# Nanobody design against a Halomonas AraC family regulator

This site poses a problem of mixed chemistry: its largely helical surface sets acidic and basic side chains among aliphatic and aromatic ones, so a binder has to pair charges while covering nonpolar patches. The target is an AraC family transcriptional regulator from an unclassified Halomonas, possibly a single domain of it, and the binder is a nanobody (VHH). Every structure and binding outcome here is computed, not measured.

Target sequence: MQETCDRLMGQAQAATGASSSVYRILMELPGDFPSMEQVACTLNMTSQTLRRRLEAEGTTFQIIADEVRSTLAHEYLRTTKFSVLDIAILLGFSNSAGFRKALKRWTGMIPSQIRR

Starting nanobody: QVQLVESGGGLVQAEGSLRLSCLVSGDISNFYSMGWYRQAPGKQREFVARILGGGDTDYADSVRGRFTISKDNSKKTLYLQMGSLQPEDTAVYYCRLFNGVAYWGQGTQVTVSS

Numbering runs sequentially along each chain, without an antibody scheme. Each variant is compared with the parent sequence, meaning the best design up to that point.

## 1. L52Q

Applied to this binder, L52Q is predicted to be detrimental to binding. Leu52 in CDR2 rests against target Arg105, whereas glutamine hydrogen-bonds to target Asp66. The pose shifts, and the binder loses both its Asp56 salt bridge to Arg105 and its Phe47 backbone hydrogen bond to target Gly58. The new polar contact apparently cannot repay these losses.

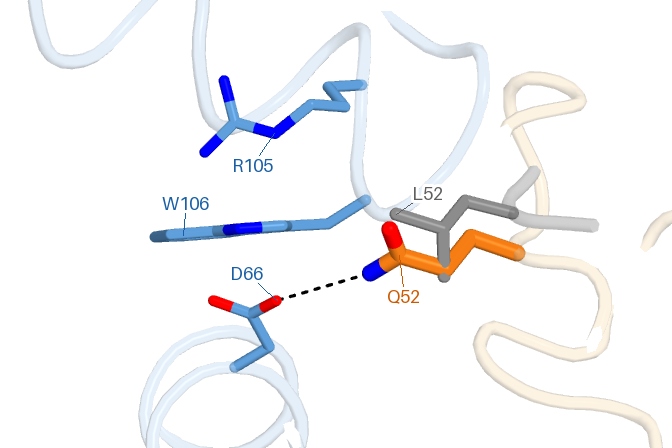
L52Q near target Asp66, Arg105 and Trp106, with the old side chain gray, the new one orange and target residues blue. In every panel, a dashed line is a polar contact in that particular model; only those that persist from model to model count as bonds in the text.

## 2. G54Q

With G54Q, predicted affinity worsens sharply. Gly54 in CDR2 makes a backbone-to-backbone hydrogen bond with target Arg105, and the glutamine variant has no reliable placement. Glycine may allow a turn or a close approach that a side chain hinders.

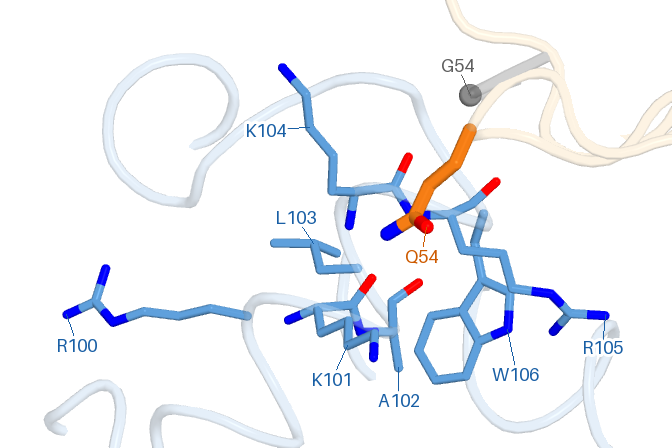
G54Q laid onto the parent pose, beside target residues Arg100 through Trp106.

## 3. D56V

For the D56V variant, the modelled strength of binding shrinks greatly. Asp56 in CDR2 forms a salt bridge with target Arg105. Valine cannot pair with that charge, which probably explains why no convincing complex emerges.

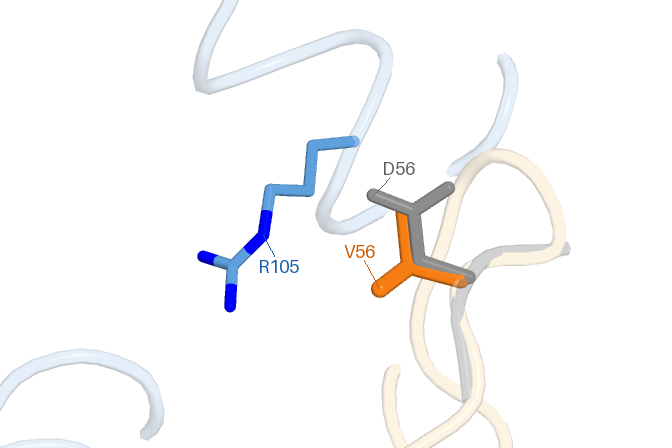
D56V laid onto the parent pose, beside target Arg105.

## 4. Y32L

The computed consequence of Y32L is a large loss in binding. Tyr32 in CDR1 lies against target Ser70, His74 and Thr107. With leucine the docking becomes uncertain, suggesting that a branched aliphatic group cannot stand in for the flat ring.

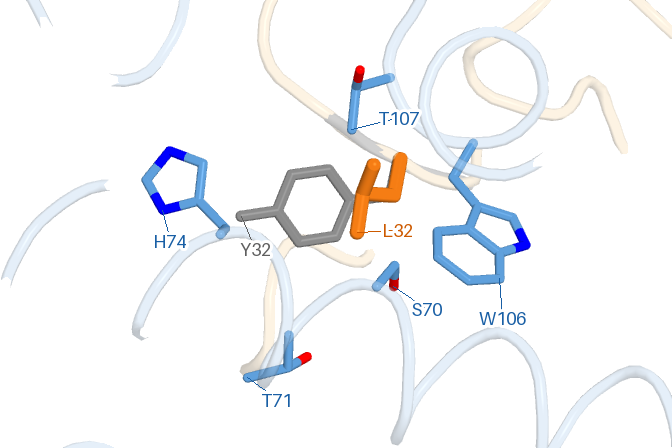
Y32L laid onto the parent pose, with target Ser70, His74 and Thr107.

## 5. L52Y

L52Y is predicted to be strongly detrimental to binding. A large ring takes the place of the leucine touching target Arg105, and the model finds no dependable arrangement. Tyrosine may be too bulky here.

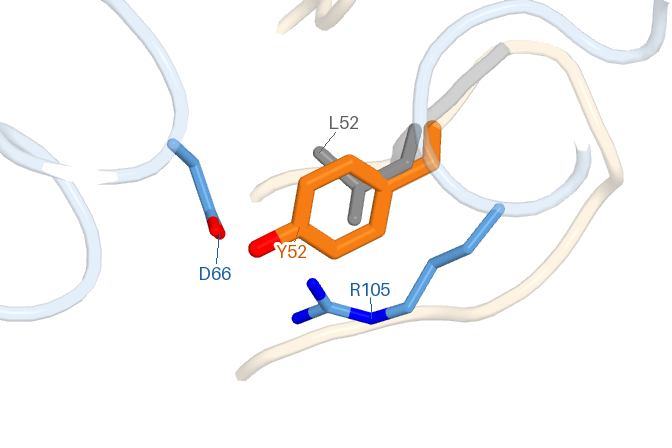
L52Y laid onto the parent pose, with target Asp66 and Arg105.

## 6. L52V

Expected affinity falls with L52V. The binder adopts another pose, in which Val52 meets target Tyr23 instead of Arg105. Valine is nonpolar but shorter than leucine, so reach and shape seem to matter as well as hydrophobicity.

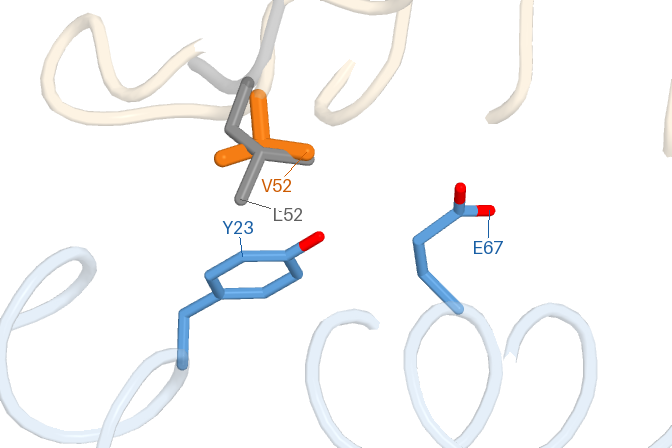
L52V with the old binder laid onto the new pose, near target Tyr23 and Glu67.

## 7. G100P

For G100P, predicted binding weakens severely. Gly100 in CDR3 only grazes target Arg7, Gln11 and Thr71, yet the proline variant cannot be placed with confidence. Such light contacts explain little; proline may forbid a backbone shape the loop needs.

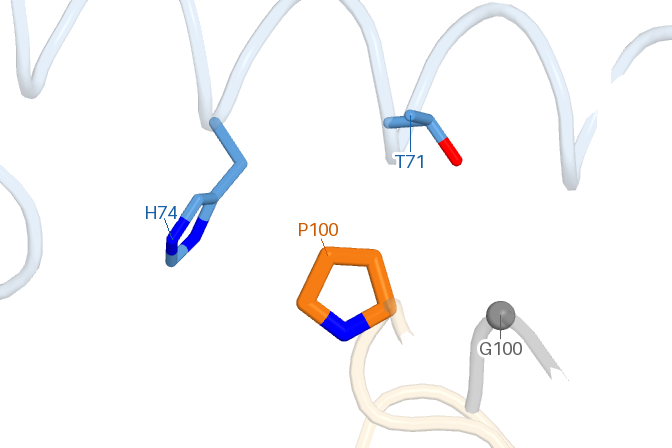
G100P with target Thr71 and His74.

## 8. R50Q

R50Q brings a large loss in modelled binding. Arg50 in CDR2 contacts target Ile63 and forms a salt bridge with Asp66, although it also sits near the like-charged Arg105. Neutral glutamine yields no trustworthy pose, so the bridge and packing probably outweigh that repulsion.

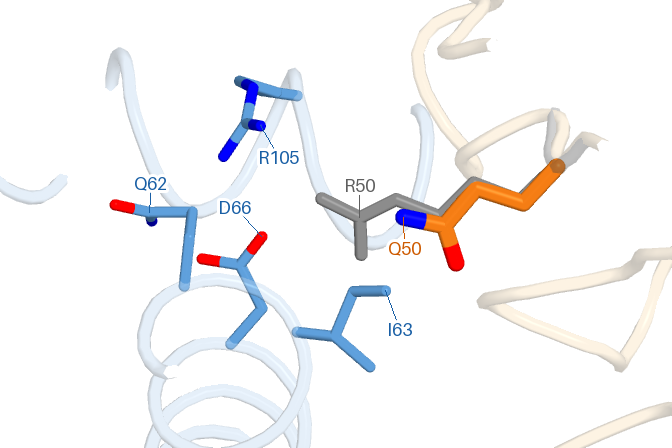
R50Q laid onto the parent pose, with target Ile63, Asp66 and Arg105.

## 9. F98H

In this binder, F98H is predicted to harm binding. Phe98 in CDR3 leans on target Gln11 and Glu67. Histidine keeps Glu67 and trades Gln11 for Leu8, while binder Arg96 gains a hydrogen bond to target Tyr23. The contacts do not clearly explain the decline, though a smaller, more polar ring may cover this surface less well.

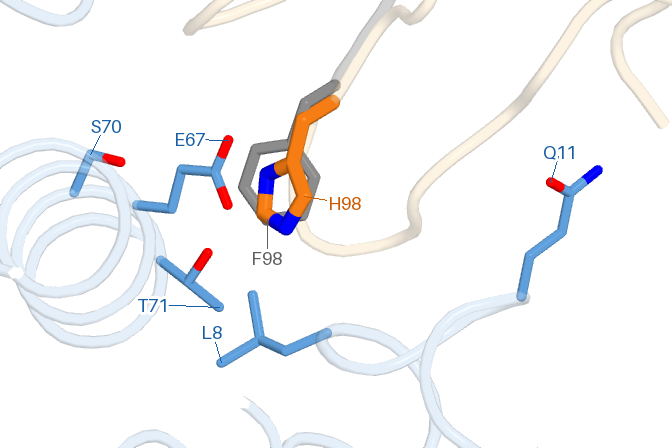
F98H with target Leu8, Gln11 and Glu67.

## 10. Y32H

With Y32H, computed affinity worsens. The binder docks differently, and His32 meets target Tyr23 in place of Ser70, His74 and Thr107. A small polar ring seems a poor anchor for the original pose.

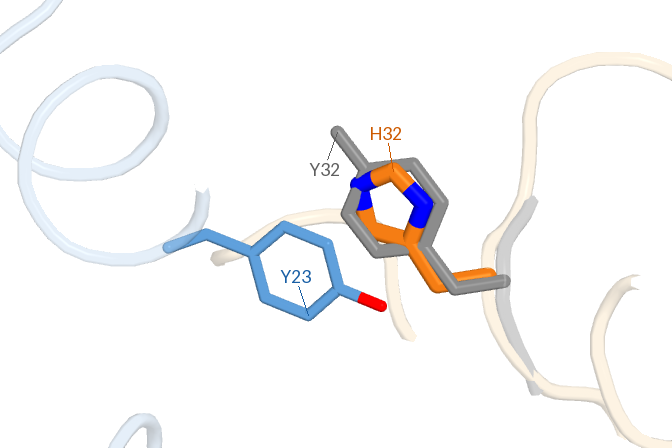
Y32H with the old binder laid onto the new pose, near target Tyr23.

## 11. A102P

For the A102P variant, the predicted strength of binding grows. Ala102 in CDR3 only brushes target Gln11, while proline settles against it and binder Phe98 gives up that contact. The proline ring adds nonpolar surface and may also steady the loop. This variant becomes the parent sequence.

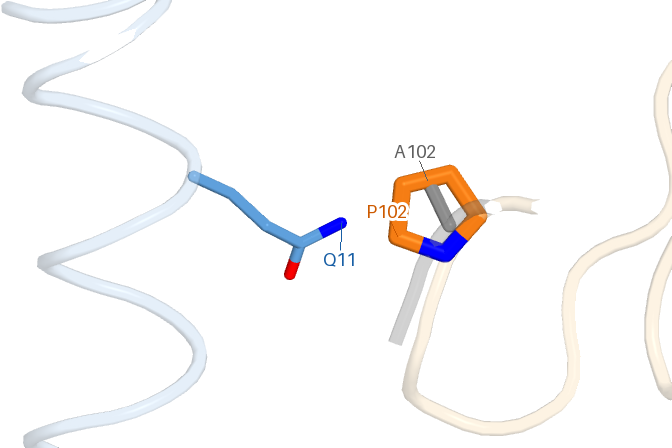
A102P beside target Gln11.

## 12. Y32F

The modelled consequence of Y32F is a gain in binding. In the current parent, Tyr32 also hydrogen-bonds to target His74. Phenylalanine loses that bond but keeps the packing with Ser70, His74 and Thr107. The six-membered ring appears to do the work, and the hydroxyl may cost more to desolvate than its bond returns. Y32F joins A102P in the parent sequence.

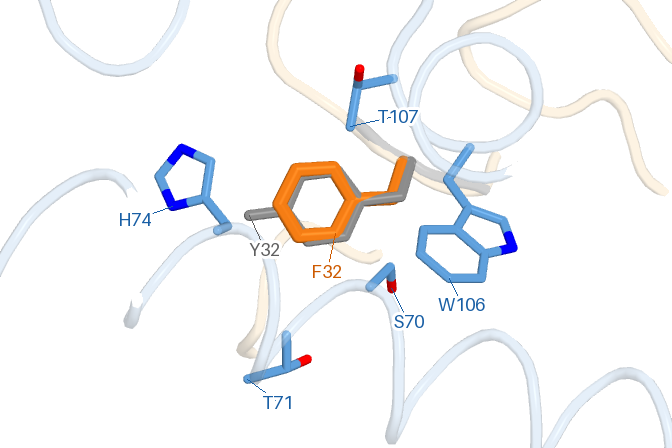
Y32F with target Ser70, His74 and Thr107.

## 13. F31Y

Applied to this parent, F31Y is predicted to be about neutral for binding. Either ring at this CDR1 position only skims target Trp106, so the hydroxyl presumably has little to act on. Binder Val101 gains a contact with target Arg7 without evident benefit, and the replacement is not carried forward.

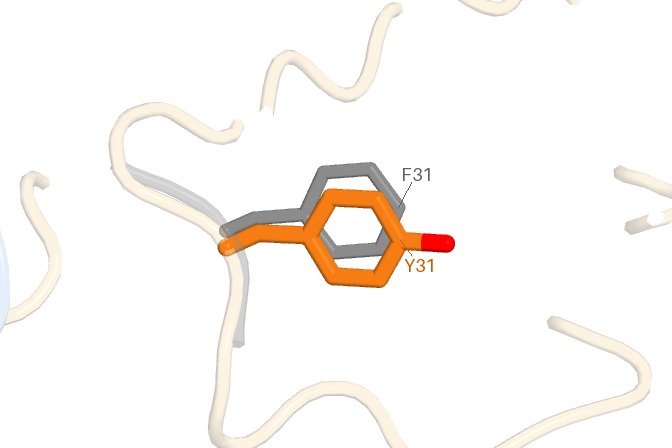
F31Y, with no target residue close enough to be drawn.

## 14. F32H

Predicted affinity drops steeply with F32H. Histidine keeps contact with target Ser70 and Thr107 and adds a hydrogen bond to Ser70, but loses His74. As with Y32H, it seems unable to supply the broad nonpolar face this patch favors.

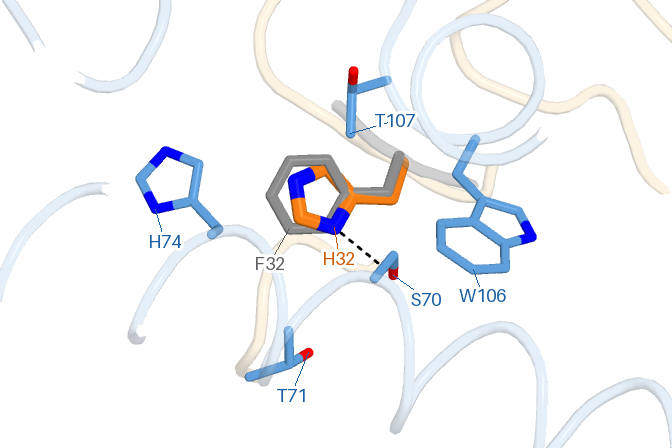
F32H with target Ser70, His74 and Thr107.

## 15. G53H

For G53H, expected binding weakens. Gly53 in CDR2 shares a backbone hydrogen bond with target Trp106. The variant sits in a different pose, where His53 has no consistent partner. The original close approach may leave no room for a ring.

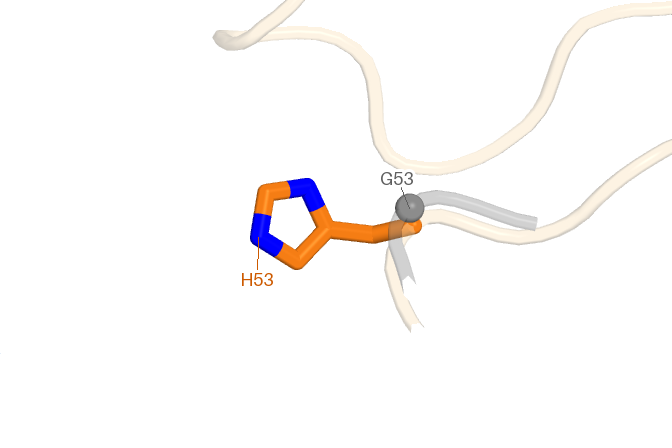
G53H with the old binder laid onto the new pose and no target residue close enough to be drawn.

## 16. L52T

L52T causes a large loss in computed binding. Threonine exchanges leucine's packing against target Arg105 for a hydrogen bond to that residue's backbone. Together with glutamine, tyrosine and valine, it suggests that this position depends on leucine's particular size and nonpolar shape.

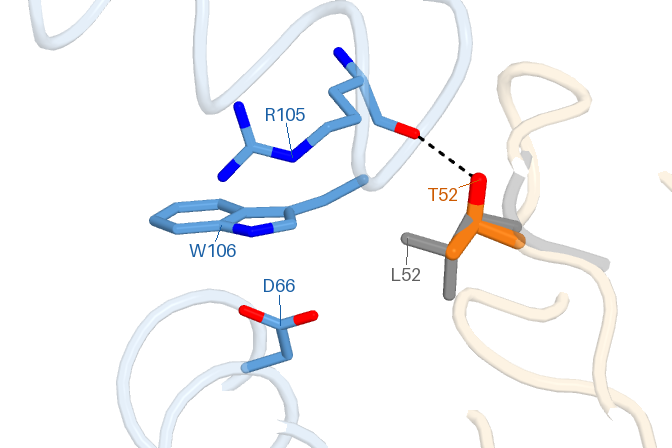
L52T with target Asp66, Arg105 and Trp106.

## 17. F98L

F98L is predicted to be highly detrimental to binding. Phe98 in this parent lies against target Glu67, and leucine leaves the complex without a credible pose. Given the histidine result, the position appears to need a ring that is both flat and nonpolar.

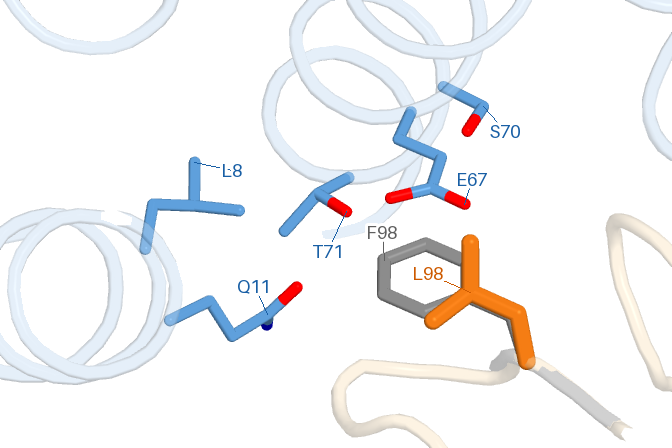
F98L laid onto the parent pose, with target Leu8, Gln11 and Glu67.

## 18. G54N

With G54N, modelled affinity declines. Asparagine keeps the backbone hydrogen bond to target Arg105 and adds packing against it, and binder Gly53 gains a backbone bond to the same residue. Binder Asp56, however, loses its packing there. The contacts alone do not explain the result, but as with G54Q, a side chain may strain the turn.

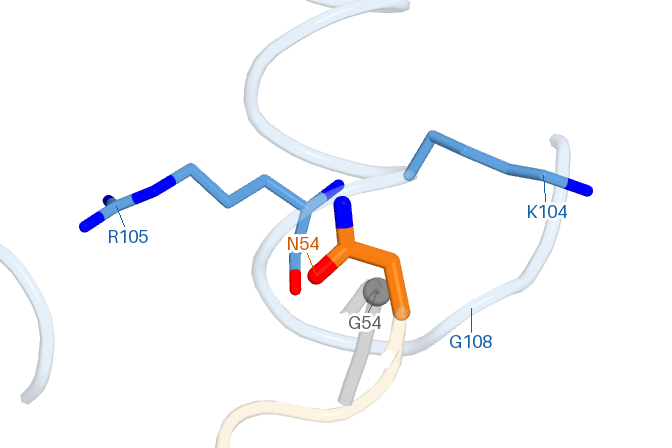
G54N with target Lys104, Arg105 and Gly108.

## What the target wants from a binder

The best design overall is Y32F/A102P. It is predicted to bind better than the starting nanobody, with moderate confidence in its interface.

Final nanobody: QVQLVESGGGLVQAEGSLRLSCLVSGDISNFFSMGWYRQAPGKQREFVARILGGGDTDYADSVRGRFTISKDNSKKTLYLQMGSLQPEDTAVYYCRLFNGVPYWGQGTQVTVSS

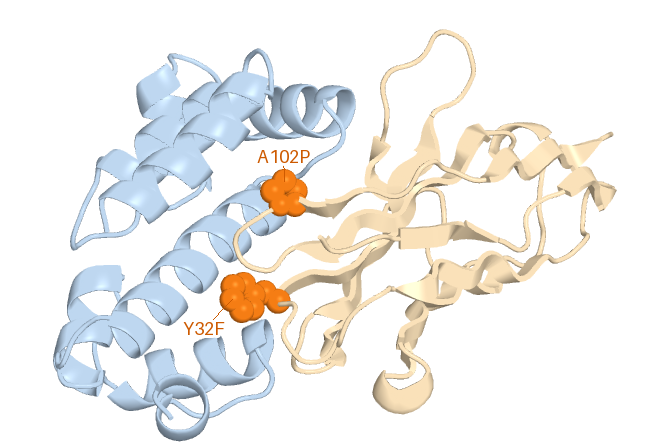
The whole final complex, with the target pale blue, the binder pale orange and the side chains that differ from the start as orange spheres.

The predictions favor nonpolar rings at binder positions 32 and 98: one phenylalanine across target Ser70, His74 and Thr107, and another against Glu67. Proline is favored at binder position 102, near target Gln11, while position 31 accepts phenylalanine or tyrosine.

In CDR2, they favor keeping Arg50 paired with target Asp66, Asp56 paired with target Arg105, and Leu52 resting on that same arginine. Glycines at 53 and 54 bring the binder backbone up to target Trp106 and Arg105. Binder Arg96 bridges to target Glu67 and framework Phe47 contacts target Ile63, though neither is tested by replacement.

The predictions argue against neutralizing positions 50 or 56, adding side chains at 53 or 54, placing proline at 100, and putting histidine or leucine at 32 or 98. They also disfavor trading the nonpolar fit at 32 or 52 for a hydrogen bond.